# Talking through a FliT minibinder, one design at a time

The surface that this binder covers is a helical face with a greasy middle and a charged rim. Leucines, methionines and valines run along the centre, acidic and basic residues surround them, and a tryptophan sits at one end. It belongs to the flagellar protein FliT from Methylobacter. Every structure and every binding outcome in this talk was computed, and none was measured.

Target, FliT: MSAIAELLQQLDNFADLIGVAIESGDWDGLNDLLVNRQEVLLTLSTLALSDQERELAVRTMASIQSTDRQFLVIVQSQKETLQKQVASLAHDRKAVQAYQSE
Starting design, a 76-residue minibinder: MSLMEEVMAFLLAIRKESKKDRKKRKGGGPSPEDQIDSALGEMLEALIVFEMLEEAFAEDDEDEEERERRRRRRRR

Computed backbone of the complex, before any changes:
Amino acid sequence: MSAIAELLQQLDNFADLIGVAIESGDWDGLNDLLVNRQEVLLTLSTLALSDQERELAVRTMASIQSTDRQFLVIVQSQKETLQKQVASLAHDRKAVQAYQSE
Amino acid sequence: MSLMEEVMAFLLAIRKESKKDRKKRKGGGPSPEDQIDSALGEMLEALIVFEMLEEAFAEDDEDEEERERRRRRRRR
């Protein structure tokens, strides 16, 4: 297996790890996984690929894009929920402060 | 600047920003919202990178001969 094929397989393997981190709410772990995956992408971008390796890379990029779009929806939903909770707490705090100044 | 060179520059900029964020986390421990924001930013950047890499790898495969013709024309 070529070094490039190994890198592309590593990129595919991140999908399962990222999914687990999102499911468990391990945001620090998710950030570490994303950093590590970007290092593999940077390495890949420095290499000369054969025609067959480029074809595999194109398919790998497309596959990861599809998976990442699904994960992004989930993470954005969790952020929106958290933002609403934070905004609600801020509003409640402001209302309490107004009552106390009466 | 070629598309692949643009991708590499973008990835290097992302790496620099990611290392800066990790140092902040070690120093003070970010809130869950900050961690989610960091992850969302990284994921949005990654989608751009994957799209650019997909195009760059497909362009090099299909357009290598055209790139050579452009270089020759440019030298003339």

The starting design laid two helices on that face. In helix 1, Leu11 and Leu12 packed on the target's Leu41 and Leu42, while Arg15, Arg22 and Arg25 paired with target acids. In helix 2, Gln35 to Ala39 lay near the target's Trp27 and Asn31, Met43, Leu47 and Phe50 covered the greasy centre, and Phe57 sat by Leu44, Leu49, Arg54 and Ala57. Each design below was compared with the best design so far.

1. The first mutation was E54I, in helix 2. With it in place, the target was predicted to be engaged about as well as by the starting design, which stayed the best so far. Glu54 had packed on the target's Val58 and Met61 and hydrogen-bonded to Gln65. Ile54 lost that bond and packed on Met61 and Ala62. Greasy contact may have made up for the lost polar one.

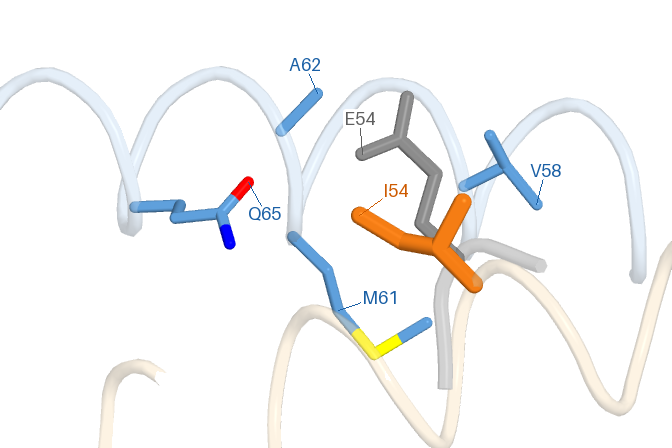
Close-up of E54I, with the old side chain in gray, the new one in orange and the target's Val58, Met61, Ala62 and Gln65 in blue. Dashes in these pictures mark polar contacts in a single prediction; the description keeps to bonds found in a majority of the models.

2. Next came E33Q, near the start of helix 2. Model output for E33Q: essentially unaltered binding to the target, so the starting design was kept. Glu33 had packed on the target's Leu82, and Gln33 did the same without the charge. Far along the helix, the binder's Asp61 lost its salt bridge with the target's Arg54, a change that the mutation doesn't obviously explain.

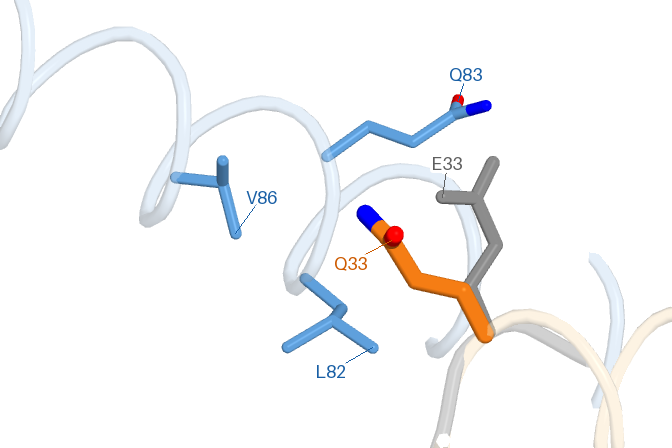
Close-up of E33Q, with the target's Leu82, Gln83 and Val86.

3. This design paired L11Y in helix 1 with E68R near the binder's tail. Per the model, the pair probably lowers affinity for the target, and by a large margin, so it was dropped. Leu11 had packed on the target's Leu41 and Leu42. Tyr11 kept Leu42, lost Leu41, and gained packing on Gln38 and a side-chain hydrogen bond to that residue's backbone. A polar hydroxyl may suit this greasy spot poorly. Residue 68 had no steady target contact before or after, but the two mutations were not tested apart.

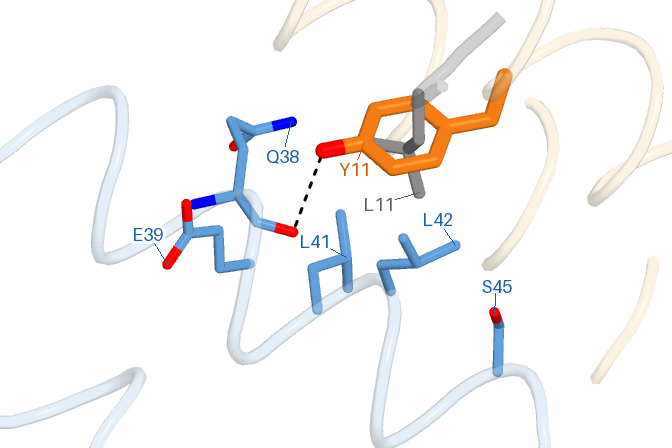
Close-up of L11Y, with the target's Gln38, Glu39, Leu41, Leu42 and Ser45.

4. Position 33 came up again with E33M, alongside E51Q. With both in place, the target was predicted to be engaged about as well as by the best design so far, which did not change. Met33 packed on the target's Lys79, Leu82 and Gln83, where Glu33 had reached only Leu82. Residue 51 merely grazed Gln65 in either form. The binder's Phe57 lost its packing on Arg54, which may have offset the extra contact.

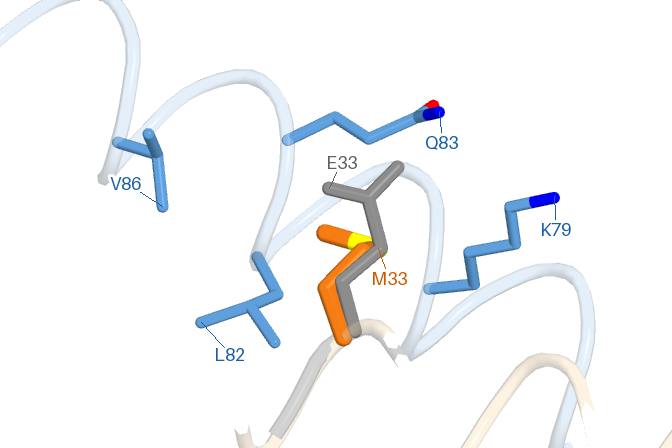
Close-up of E33M, with the target's Lys79, Leu82, Gln83 and Val86.

5. Here R15V in helix 1 was joined by A58I in helix 2. Model output for the pair: improved binding to the target, and this became the best design so far. Arg15 had formed a salt bridge with the target's Glu39. Val15 gave that up and packed on Gln38 and Glu39, while the binder's Lys19 picked up a salt bridge with Glu39. That new pairing may have covered the lost charge. Residue 58 touched Val58 only lightly in both forms, yet the credit has to be shared.

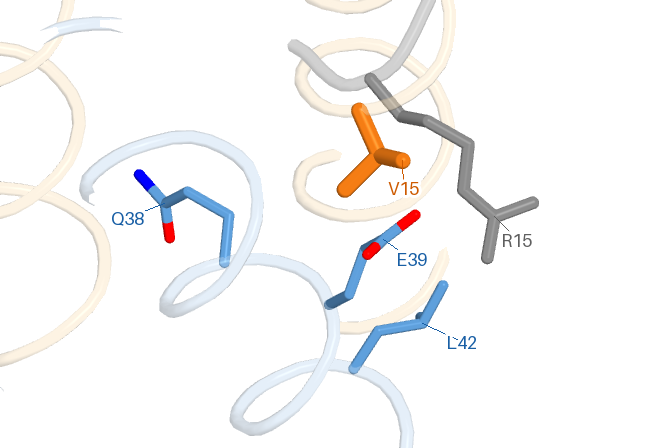
Close-up of R15V, with the target's Gln38, Glu39 and Leu42.

6. On that background, Q35Y was tried alone at the Trp27 end. Per the model, Q35Y probably lowers affinity for the target, so it was not carried forward. Tyr35 kept everything Gln35 had: packing on the target's Trp27 and Asp28, and a backbone hydrogen bond to Asn31. The losses were next door, where the binder's Arg25 dropped its salt bridges with Asp28 and Asp32. The bulkier ring may have disturbed that arginine.

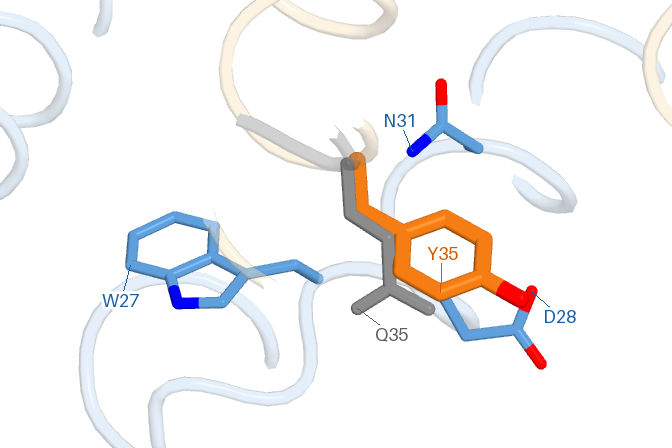
Close-up of Q35Y, with the target's Trp27, Asp28 and Asn31.

7. The next pair was K19E in helix 1 and P32Q at the start of helix 2. With both in place, the target was predicted to be engaged about as well as by the best design so far, which was retained. Lys19 had a salt bridge with the target's Glu39; Glu19 instead put a like charge near it and packed on Val35. The binder's Arg22 moved its salt bridge from Asp32 to Glu39, which may have softened the repulsion. Gln32 now packed on Trp27.

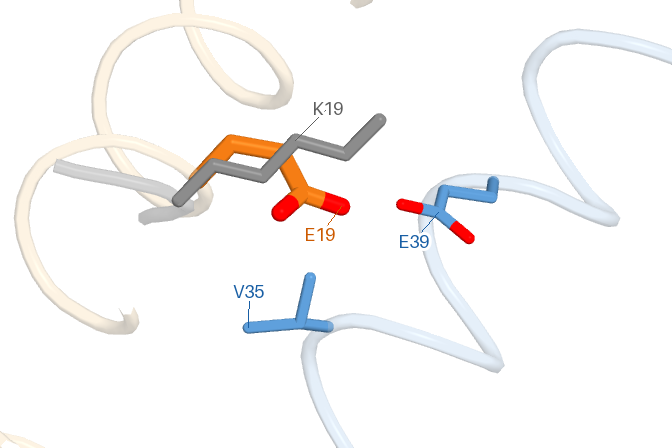
Close-up of K19E, with the target's Val35 and Glu39.

8. Two helix 2 mutations followed, E42S and F57W. Model output for the pair: improved binding to the target, so both were carried forward. Trp57 kept all of Phe57's packing, on the target's Leu44, Leu49, Arg54, Ala57 and Val58, and added Met61. Ser42 still packed on Leu34, as Glu42 had. The larger aromatic surface may have helped, but neither mutation was isolated.

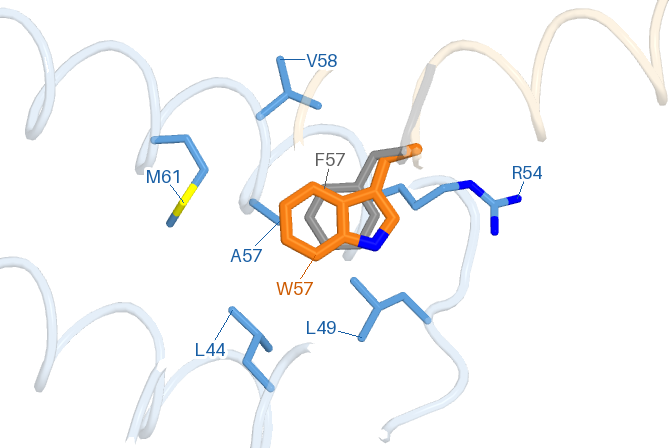
Close-up of F57W, with the target's Leu44, Leu49, Arg54, Ala57, Val58 and Met61.

9. Now L53Y was combined with D61Y, both in helix 2. Per the model, the pair probably lowers affinity for the target, and steeply, so it was set aside. Leu53 had only brushed the target's Leu41, Ser45 and Met61, while Asp61 had a salt bridge with Arg54 and lay close to the like-charged Asp51. The model could not place this variant reliably, so there are no new contacts to explain the drop or to say which tyrosine mattered.

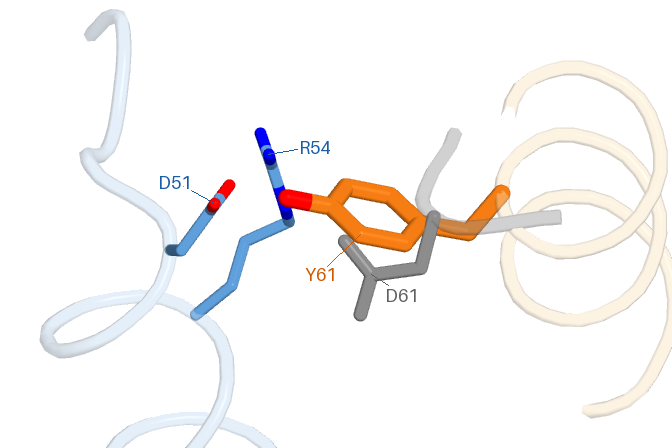
Close-up of D61Y, laid onto the earlier design's pose, with the target's Asp51 and Arg54.

10. P32I and E51Y were tested together. With both in place, the target was predicted to be engaged far worse than by the best design so far, which stood. Pro32 had lightly touched the target's Trp27 and Leu82, and Glu51 had lightly touched Gln65. Again no trustworthy placement came out, and the modest old contacts don't account for so large a fall.

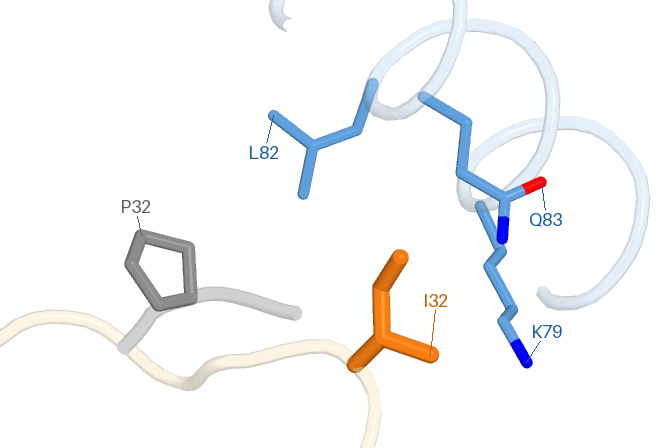
Close-up of P32I, laid onto the earlier design's pose, with the target's Lys79, Leu82 and Gln83.

11. E64R reversed a charge late in helix 2. Model output for E64R: about the same binding to the target, and the best design so far was kept. Glu64 had a salt bridge with the target's Arg54 and sat near the like-charged Asp51. Arg64 swapped the roles, bridging Asp51 and sitting near Arg54. One attraction and one repulsion remained, which may be why little changed.

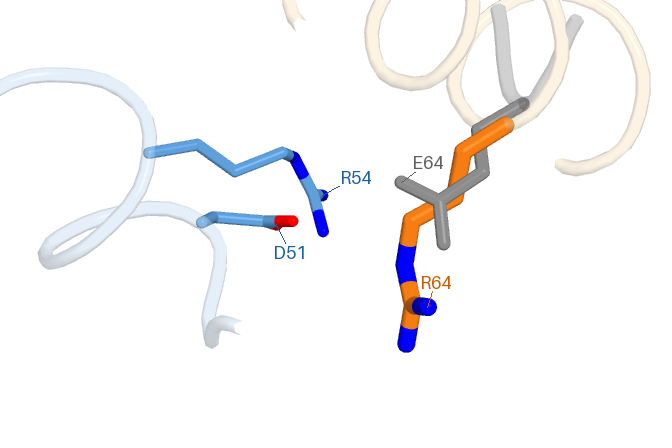
Close-up of E64R, with the target's Asp51 and Arg54.

12. I36M and S38T were both conservative changes near the Trp27 end. Per the model, the pair probably does not alter affinity for the target to any real extent, and it was not adopted. Met36 kept Ile36's packing on the target's Trp27 and Lys79 and added Gln78. Thr38 packed on Asn31, where Ser38 had hydrogen-bonded to it. Gains and losses seem to have roughly balanced.

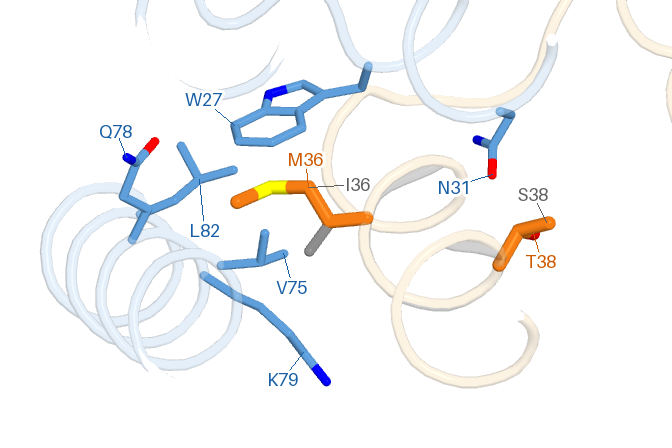
Close-up of I36M and S38T, with the target's Trp27, Asn31, Val75, Gln78, Lys79 and Leu82.

13. This design joined L12Q in helix 1 to A39L in helix 2. With both in place, the target was predicted to be engaged worse than by the best design so far, so neither was kept. Gln12 still packed on the target's Leu42. Leu39 packed on Trp27, Leu30 and Asn31, but hydrogen bonds to Asn31 from the binder's Gln35, Ser38 and residue 39 all vanished. The larger side chain may have upset that close fit, though L12Q could have contributed.

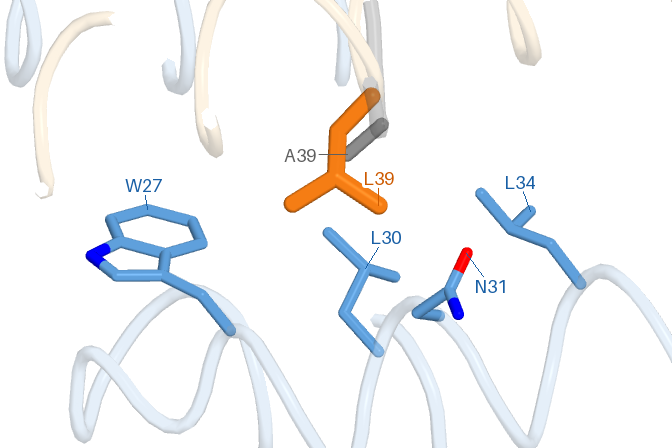
Close-up of A39L, with the target's Trp27, Leu30, Asn31 and Leu34.

14. L47F came with D61P. Model output for the pair: strongly impaired binding to the target, and it was left behind. Leu47 had packed on the target's Gln65 and Arg69, and Asp61 had its salt bridge with Arg54. No dependable pose was predicted. Proline tends to disrupt a helix, so D61P may have hurt, but the two mutations can't be separated.

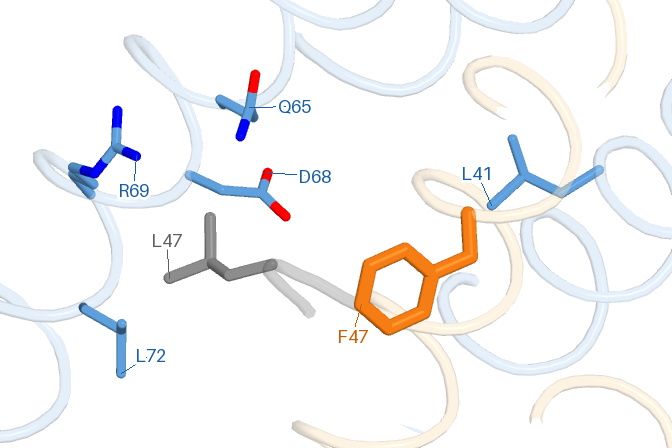
Close-up of L47F, laid onto the earlier design's pose, with the target's Leu41, Gln65, Asp68, Arg69 and Leu72.

15. Position 39 returned with A39K, paired with V49F. Per the model, the pair probably lowers affinity for the target by a wide margin, so it went no further. Ala39 had packed on the target's Leu30, with a backbone hydrogen bond to Asn31; Val49 had barely met Leu41. The variant's pose was too uncertain to read. A long, charged side chain may not suit the tight spot at 39, but V49F shares the blame.

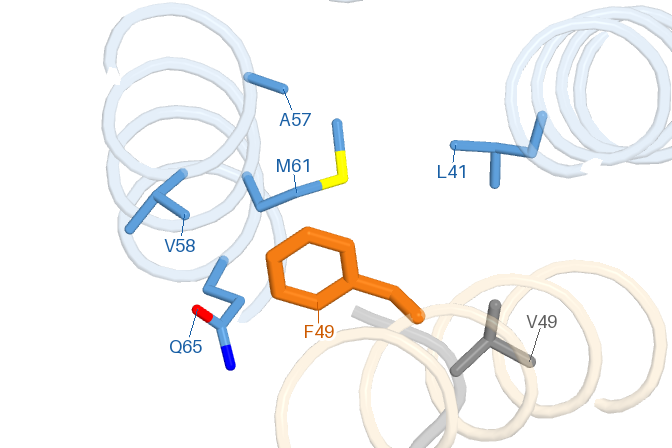
Close-up of V49F, laid onto the earlier design's pose, with the target's Leu41, Ala57, Val58, Met61 and Gln65.

16. V15Q was made alone. With it in place, the target was predicted to be engaged far worse than by the best design so far, which remained in force. Val15 had packed on the target's Gln38 and Glu39; Gln15 only skimmed Leu34, Val35 and Gln38. Nearby, the binder's Leu11 lost Leu41 and Leu42, and Met8 took them up instead. A polar side chain probably fits less well here.

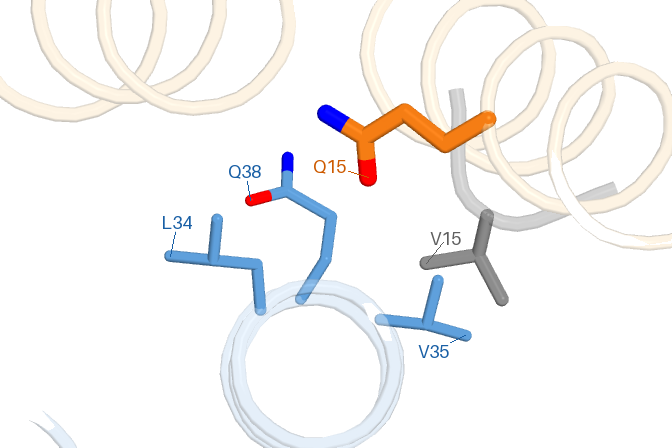
Close-up of V15Q, with the old binder laid onto the new pose and the target's Leu34, Val35 and Gln38.

17. D61G was also made alone. Model output for D61G: improved binding to the target, making it the best design so far. Asp61 had a salt bridge with the target's Arg54 but sat near the like-charged Asp51. Gly61 just touched Arg54. Relief from that repulsion may have outweighed the lost bridge. Removing the charge was not enough in the pairs with D61Y and D61P, so small size may matter too.

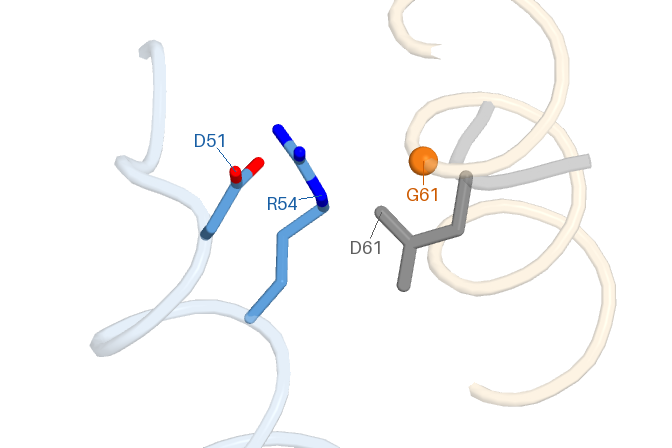
Close-up of D61G, with the target's Asp51 and Arg54.

18. Finally, A46Q was placed in the middle of helix 2. Per the model, A46Q probably does not alter affinity for the target appreciably, so it was not carried forward. Ala46 had lightly touched the target's Arg37 and Asp68. Gln46 hydrogen-bonded to Arg37 and to the backbone of Leu34, and packed on Gln38. Meanwhile the binder's Glu54 lost a hydrogen bond to the backbone of Ala62, which may have offset part of the gain.

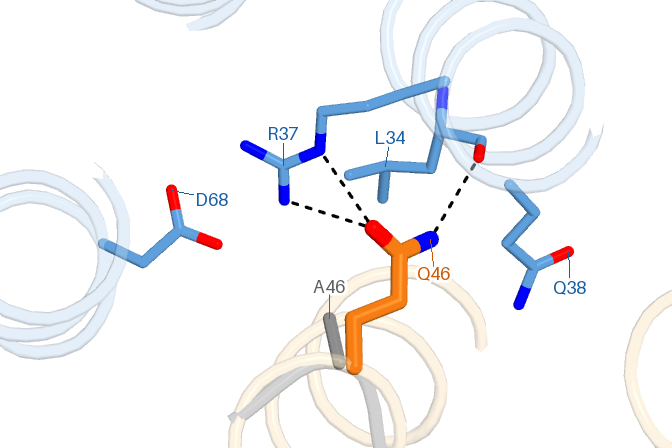
Close-up of A46Q, with the target's Leu34, Arg37, Gln38 and Asp68.

The best design overall was therefore the one with D61G, which also carried R15V, A58I, E42S and F57W. It was predicted to bind far better than the starting design.

Final design: MSLMEEVMAFLLAIVKESKKDRKKRKGGGPSPEDQIDSALGSMLEALIVFEMLEEAWIEDGEDEEERERRRRRRRR

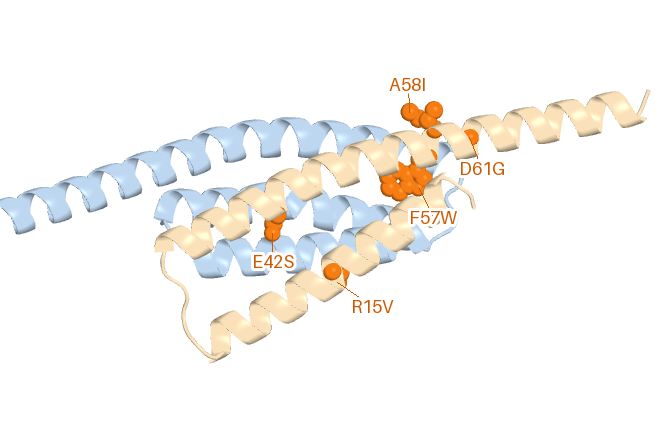
The whole final complex, with the target in pale blue, the binder in pale orange and the side chains that differ from the start as orange spheres.

So what does this target want from a binder? The predictions favor greasy side chains facing its central strip: leucine at 11 and 47, and a large aromatic at 57, where tryptophan beat phenylalanine in company with E42S. At 15 they favor valine, clearly over glutamine, and over arginine only in a paired test. Near the target's Trp27 and Asn31, they favor glutamine over tyrosine at 35, and small alanine at 39, although both replacements there were tested in pairs. At 61, glycine beat aspartate on its own, while tyrosine and proline failed in company.

Other places looked forgiving: 33, 46, 54 and 64 each accepted quite different side chains with little predicted change. The things to avoid are polar groups at 15, probably bulk at 39, and trusting a contact count alone, since several designs gained contacts without any predicted gain in binding.